The target is a PIN domain-containing protein from Verrucomicrobiota.

Target sequence: MTSYPDTSYLCALYRFQENSERAASHFAGMEGSLVIASPLLFEFRQSIRLQAWLHTKDKGKGYSKQTAQHALAMFQNNISTGAIRIIPVDWPDVVGIAEAISSEFTWTNGCRGFDILHVATALHLGSSGFLTFDRNQKKLAQAKGLTVPF

Starting binder sequence: DEKESAIEQAKINVLLIIIKQLLEEFDDEDLAEFFNSNVNDFGSFSSDPEEQEEKAKRLAKLLEELLRRFRER

Modelled complex:
Amino acid sequence: MTSYPDTSYLCALYRFQENSERAASHFAGMEGSLVIASPLLFEFRQSIRLQAWLHTKDKGKGYSKQTAQHALAMFQNNISTGAIRIIPVDWPDVVGIAEAISSEFTWTNGCRGFDILHVATALHLGSSGFLTFDRNQKKLAQAKGLTVPF
Amino acid sequence: DEKESAIEQAKINVLLIIIKQLLEEFDDEDLAEFFNSNVNDFGSFSSDPEEQEEKAKRLAKLLEELLRRFRER
């Protein structure tokens, strides 16, 4: 069984939060590397940095730059060891799948572009599972036949 | 092989970090002592992938036991 994650799963691994125990236990129990494509790599790093910026505007939100840098360093270490692998994909095929999902679901659901793209990437790679803690992302993944273990 | 074992250890290390952070939140000396009594087994690197996989399963069980003890308080 191969699984593809979204940003919520990566955030749980590298920024301590309520979902971290389940994310880290799943990660340690899976065989081999967690495989991701470049858009998820970008989105995750951007998300972490954006939270640090938000914290500078509202101390009740986000987290410090130091916390963000630590999370990014942990993520990079797992790339360097191979626990996280960045792989190329056939973007025309992925985008075609994403377009089909968008045309079917977005008229009636609040699906965001990257959310659709990650599910399309999982389907393109032939994944059977999808790793997310986001309720709307879970519904989308399940509607496309992916198993969400959370 | 050694690369496969290093990958498994890197994933175990993420879990160890999360457990340490949970122990800090619990602020419970008994739970911290319980974890510390077992942590040396989990920190040992093995080039045998089967031993590394078994280590991950044992660590997941330890975490479940720590959470169970927390809930009983």

Every structure and every effect on binding described here was predicted by computation, and none was measured.

The first mutant combined E8Y, A10L, K11A and L15V in the binder's first helix. Glu8 had hydrogen-bonded to the backbone of target Gly32, Ala10 had rested on target Thr81, and Leu15 had covered target Ala24, Ser25 and Ala28. Lys11 had lain against target Phe27 while hydrogen-bonding to the backbone of Met30 and Gly32. From what the model says, this combination likely diminishes binding severely. No reliable placement of the binder emerged. The loss of the backbone hydrogen bonds was a plausible cause, although the four mutations could not be separated.

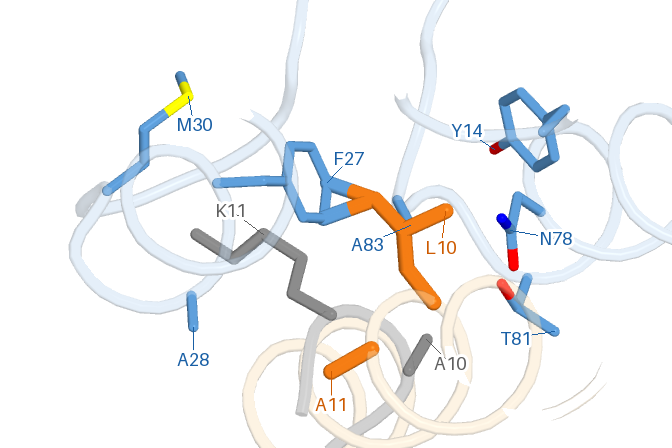
Binder mutations A10L and K11A near target Phe27, Met30 and Thr81, with old side chains in gray, new ones in orange and target residues in blue. Throughout, dashed lines are the polar contacts of just the one model drawn; some don't hold up in repeat predictions, and the text doesn't count them.

The second mutant, again made from the starting design, carried I7V, E8K, K11R and I18H. Besides Glu8 and Lys11, it replaced Ile7, which had touched target Gly82 and Ala83, and Ile18, which had met target Phe16, Ser20 and Ala24. It was predicted to be strongly affinity-lowering, and its position on the target was uncertain. Arginine preserved the charge at position 11, but that was not enough in a binder that also had a polar histidine in place of a nonpolar contact.

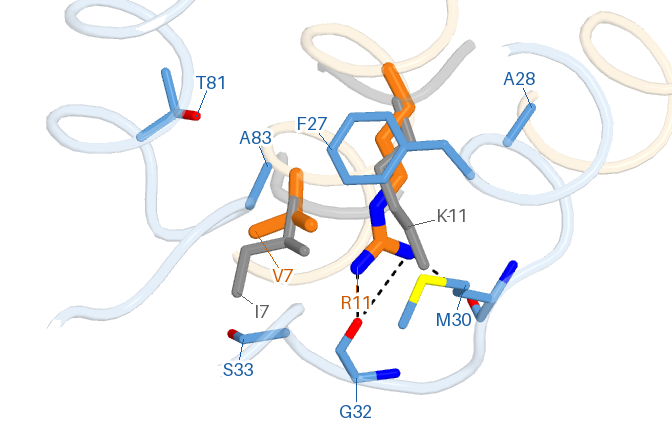
Binder mutations K11R and I7V, with target Phe27, Met30, Gly32 and Ala83.

Next came I7L, E8M, K11N and E53K. The first three revisited the binder residues facing the target loops around Gly32 and Ala83, while Glu53, in the third helix, had sat near the like charge of target Glu31. In the prediction, this mutant performed far worse than the running best and yielded no trustworthy complex. Any relief of charge repulsion was apparently outweighed, perhaps because asparagine was too short to reach the backbone as lysine had.

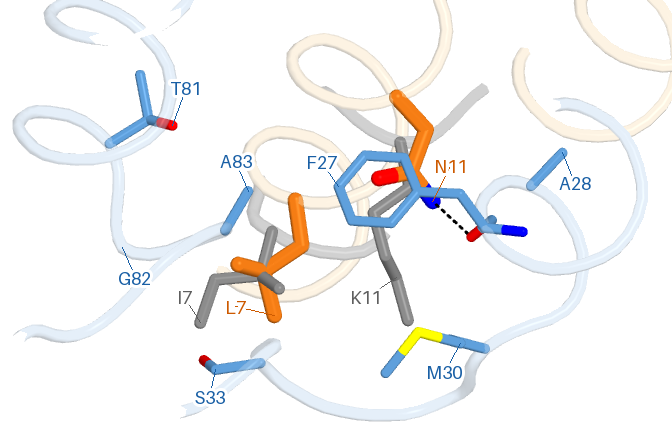
Binder mutations K11N and I7L, with target Phe27, Met30, Gly82 and Ala83.

The mutations I7M, I12L, E25Q and L67I followed. Ile7 had contacted target Gly82 and Ala83, Ile12 had grazed target Ala28, Glu25 had leaned on target Phe16, and Leu67 on target Glu21. The computed result was a large loss in affinity. Met7 extended its reach to target Gly32, Gln25 and Ile67 kept their partners, and Leu12 made no lasting contact. Elsewhere, binder Glu8 lost its backbone hydrogen bond and Leu15 left target Ser25. These small shifts did not readily explain so large a decline.

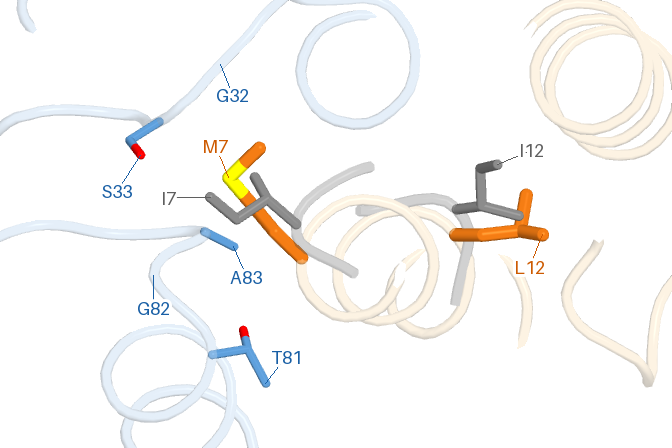
Binder mutations I7M and I12L, with target Gly32, Gly82 and Ala83.

Another mutant paired I12L with I17A, I18F and Q21L. Ile12 had been at the margin, Ile17 had lain on target Met74, and Ile18 and Gln21 had both touched target Phe16. Set against the running best, it was predicted to be a weaker binder. Phe18 spread across target Leu13, Tyr14, Arg15, Phe16, Ser20 and Ala24, and Leu21 stayed on Phe16. However, Ala17 only skimmed Met74, and binder Glu64 came close to the like-charged target Glu21. The wider aromatic contact may have been offset by these costs.

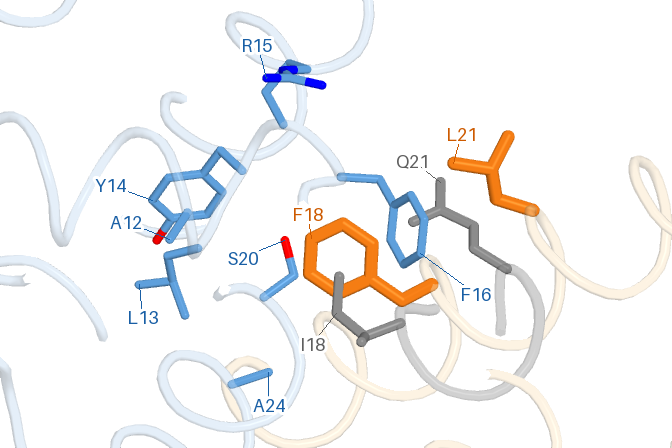
Binder mutations I18F and Q21L, with target Leu13, Tyr14, Phe16 and Ala24.

The single mutation L22N altered a leucine that had nestled against target Phe16 and Glu21. The model suggested that it greatly diminishes binding. Asn22 retained both neighbors and even hydrogen-bonded to Glu21, which binder Ile18 now touched as well. An amide pays a price for leaving water and covers an aromatic ring less well than leucine does, so the new hydrogen bond was probably poor compensation for the lost hydrophobic surface.

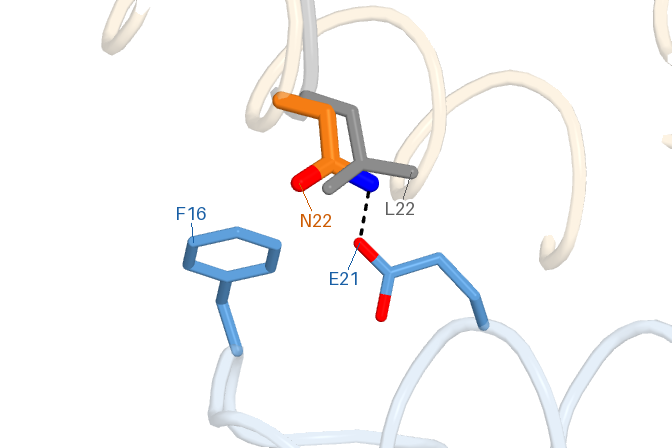
Binder mutation L22N, with target Phe16 and Glu21.

The set K11H, I18L, L63A and L67R involved both contacting helices. Lys11 had bonded to the target backbone at Met30 and Gly32, Ile18 had sat beside target Phe16, and Leu63 and Leu67 had flanked target Glu21. The computation classed this mutant as sharply affinity-lowering and could not settle on a bound arrangement. Arginine might in principle have paired with Glu21, but any such benefit was hidden in a mutant that also gave up the lysine and both flanking leucines.

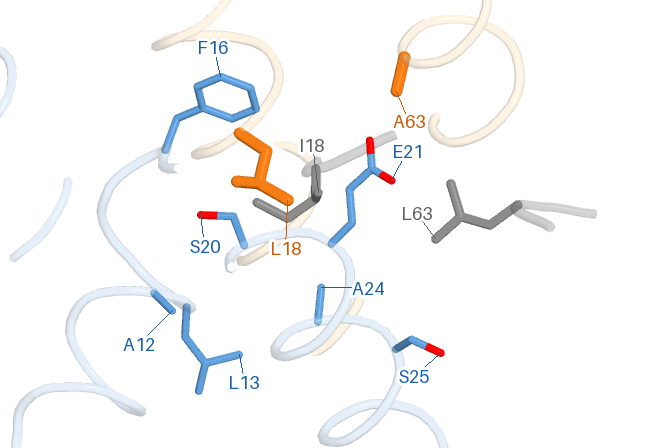
Binder mutations I18L and L63A, with target Phe16, Ser20, Glu21 and Ala24.

The mutation I17D put a carboxylate in place of the isoleucine that had rested on target Met74. In the model, this mutant performed better than the running best. Asp17 stayed against Met74 and also reached target His70, forming a hydrogen bond. The rest of the helix appeared to resettle: binder Val14 met target Tyr14, Ile18 met target Leu13, and Gln21 hydrogen-bonded to the Tyr14 backbone. In exchange, binder Leu15 left target Ser25 and Ala28, and Ile18 left Ala24. The gain probably came from giving the histidine a polar partner, together with this altered seating. The I17D mutant became the running best.

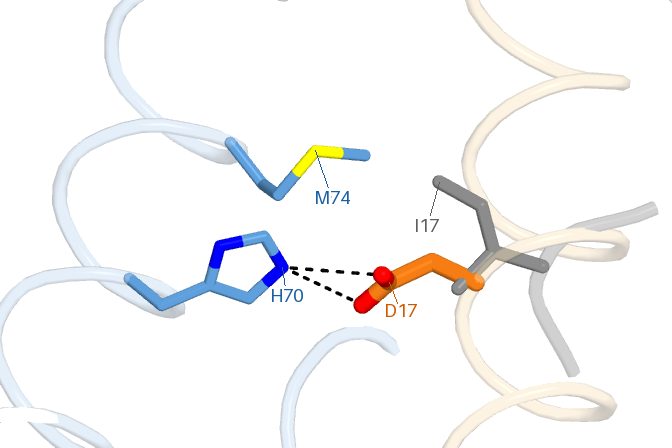
Binder mutation I17D, with target His70 and Met74.

On that background, K11S was tried alone, replacing the lysine that ran past target Phe27 to the backbone of Met30 and Gly32. The predicted effect was a steep loss in affinity, with no dependable docking of the binder. This mutant isolated a position that had previously changed only in company. Lysine's long aliphatic stem can lie on an aromatic ring while its ammonium group bonds to carbonyl oxygens at the end of a target helix, and serine was presumably too short for either task.

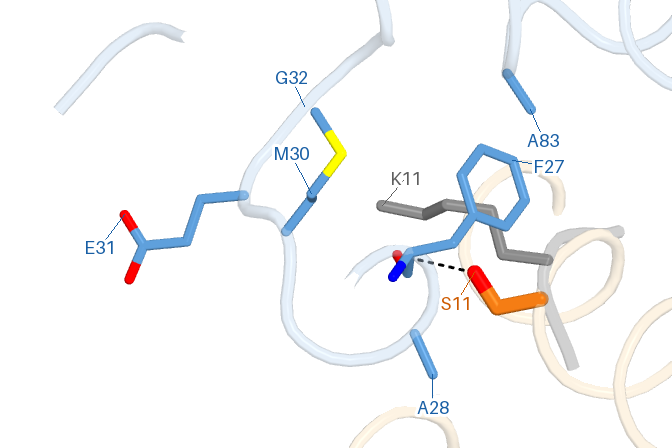
Binder mutation K11S, with target Phe27, Met30 and Gly32.

The mutation L67Y enlarged a third-helix residue that by then touched both target Phe16 and Glu21. Set against the running best, the mutant was modelled as a roughly equivalent binder. Tyr67 kept both contacts and added a hydrogen bond to the backbone of target Gln17. The site evidently had room for a ring, but the extra bond may have been worth little more than the bonds to water it replaced. Leu67 was retained.

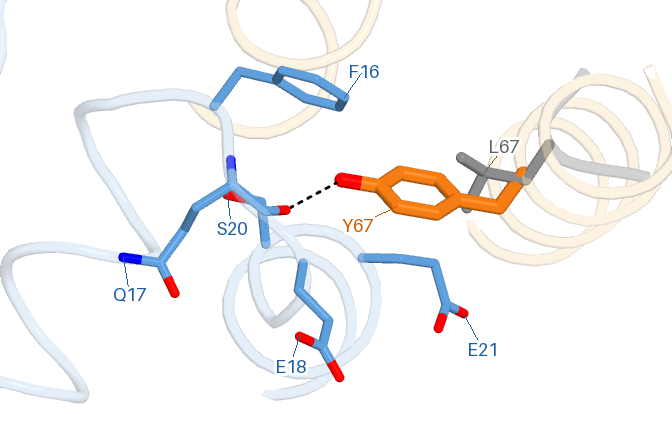
Binder mutation L67Y, with target Phe16, Gln17 and Glu21.

The next mutant brought together A10D, L15I, A60I and E64K. Ala10 had touched target Thr81, and Leu15 target Ala24. In the third helix, Ala60 had only brushed target Glu21 and Ser25, and Glu64 had no consistent partner. From what the model says, this combination likely enhances binding. Asp10 hydrogen-bonded to target Thr81 and the backbone of Ala83, and also contacted Asn78. Ile60 covered target Ala24, Ser25 and Ala28, while Ile15 only lightly approached the two alanines, and Lys64 formed a salt bridge with target Glu21. Binder Ile7 gained target Gly32, while Ile18 lost target Phe16. New hydrogen bonds, fuller packing and complementary charge could each have contributed, and none could be credited alone. All four mutations joined I17D in the running best.

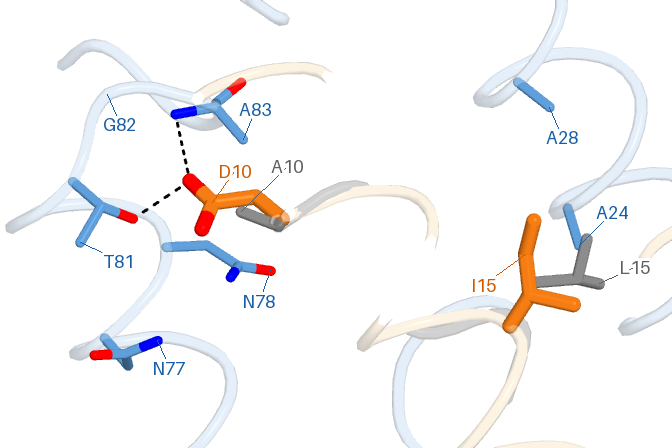
Binder mutations A10D and L15I, with target Ala24, Ala28, Asn78, Thr81 and Ala83.

The mutations L16A, A32K, A56T and R68K lay largely outside the interface. Only Ala56 had made a regular approach to the target, glancing off Ala28. The mutant was predicted to be heavily affinity-lowering. Thr56 remained marginal, and the other new residues stayed clear of the target. Although binder Lys11 gained target Ala28 and Phe70 gained target Phe16, Asp10 lost its contact with target Asn78 and its bond to the Ala83 backbone, and Ile7 left target Gly32. The effect was probably indirect, perhaps through altered packing among the binder's own helices.

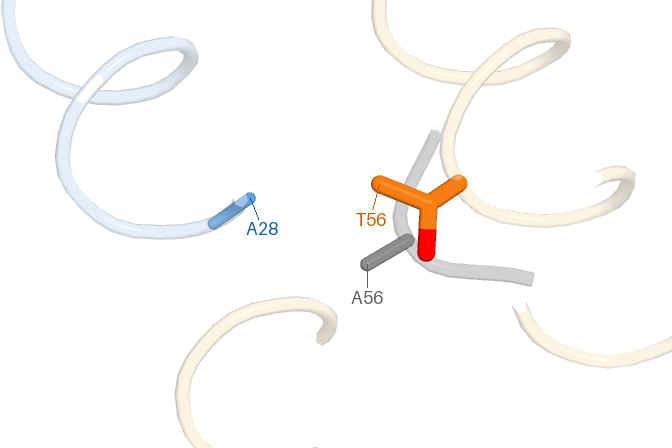
Binder mutation A56T, with target Ala28.

The following mutant carried E8D, K11L, L22V and F26M. Glu8 now only skirted target Ala28 and Met30, Lys11 bonded to the backbone of target Phe27, Met30 and Gly32, and Leu22 and Phe26 both bordered target Phe16. By computation, it performed far worse than the running best. Leu11 lay against Phe27 and Ala28 but could form no side-chain hydrogen bonds. Val22 still reached Phe16, whereas Asp8 and Met26 had no stable target contact. Binder Ile18 and Phe70 picked up Phe16, but Ile7 left target Ala83 and Asp10 lost its bond to that residue's backbone. The result was consistent with a need for lysine's charged tip as well as its stem, though the other mutations may have shared the cost.

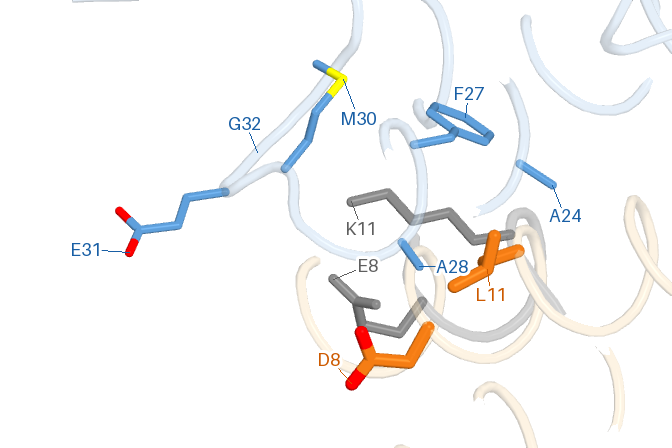
Binder mutations K11L and E8D, with target Phe27, Ala28, Met30 and Gly32.

The single mutation N13D placed a charge on a residue that had just grazed target Met74. The model indicated a loss in affinity. Asp13 was equally peripheral, while binder Glu25 lost target Phe16, Ile60 lost target Ala28, and Lys11 gained that alanine. Unlike the aspartates at binder positions 10 and 17, this one found no hydrogen-bond partner on the target, and it may have crowded negative charge between them.

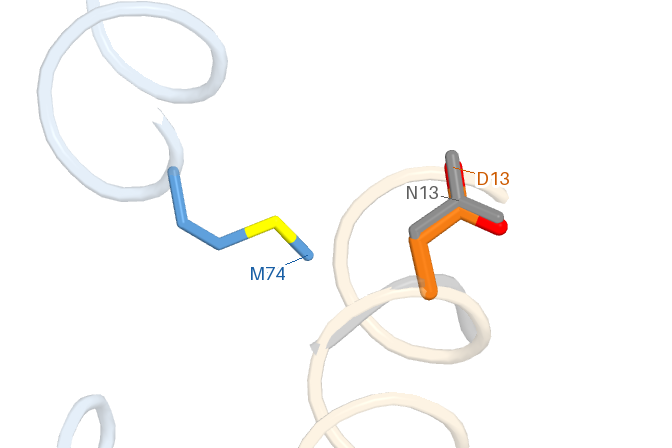
Binder mutation N13D, with target Met74.

The combination V14S, I15F, L22I and K64E was tested next. Val14 had sat among target Leu13, Tyr14 and Phe27, and Ile15 had lightly met target Ala24 and Ala28. Leu22 had adjoined target Phe16, and Lys64 had paired with target Glu21. The mutant was predicted to be a much weaker binder than the running best, and no credible complex was obtained. A hydroxyl in a hydrophobic patch, a bulky ring near the target helix and an acid in place of the salt-bridging lysine were all possible causes.

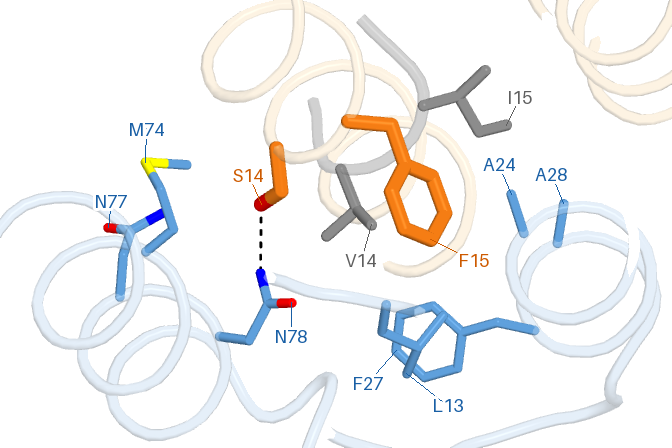
Binder mutations V14S and I15F, with target Leu13, Ala24, Phe27 and Ala28.

The mutation S46G changed a binder loop residue that had made no sustained contact with the target. According to the model, it likely has little effect on binding. Gly46 also stayed away from the interface, which probably explained the tolerance, although binder Val14 lost target Tyr14 and Ile60 lost target Ala28. Ser46 was kept.

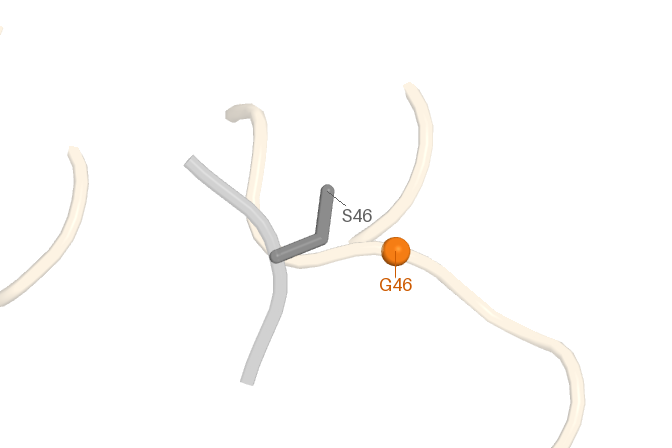
Binder mutation S46G, with the old binder laid onto the new pose and no target residue close enough to be drawn.

The best design overall therefore carried A10D, L15I, I17D, A60I and E64K. Its interface was modelled with confidence, and its predicted binding was far better than that of the starting design.

Final binder sequence: DEKESAIEQDKINVILDIIKQLLEEFDDEDLAEFFNSNVNDFGSFSSDPEEQEEKAKRLIKLLKELLRRFRER

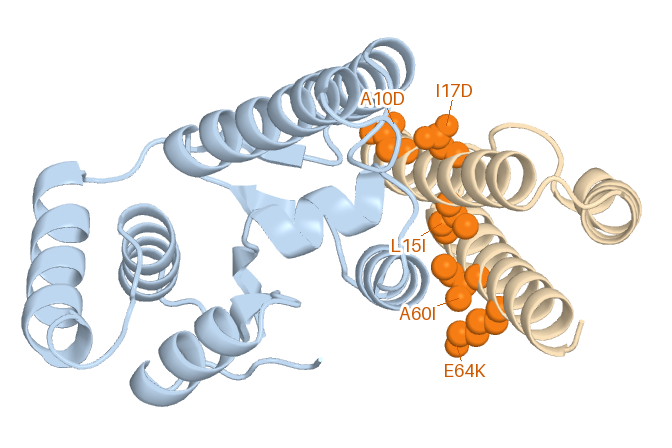
The whole final complex, with the target in pale blue, the binder in pale orange and the side chains that differ from the start as orange spheres.

For this target, the predictions favored a helix with nonpolar contacts held between well-placed polar groups. Binder position 11 called for lysine, lying on target Phe27 and bonding to the backbone of Phe27, Met30 and Gly32. Every mutant that replaced it fared far worse in the model, although only serine was tested alone. Aspartate was favored at position 17, facing target His70, and was part of a successful combination at position 10, facing target Thr81 and Ala83. Binder Gln21 supplied further hydrogen bonds to the target segment from Tyr14 to Phe16.

The preferred design kept nonpolar side chains elsewhere: Ile7 by target Gly82 and Ala83, Val14 and Ile18 around target Leu13, and Leu22 and Phe26 on target Phe16. Its third helix laid Ile60 over target Ala24, Ser25 and Ala28, and surrounded target Glu21 with Leu63, a positive Lys64 and Leu67, where tyrosine served about as well. The predictions argued against removing Lys11, making position 22 polar or adding an acid at position 13. They also cautioned against assuming that residues outside the interface were free to change, or that an additional contact must improve predicted binding.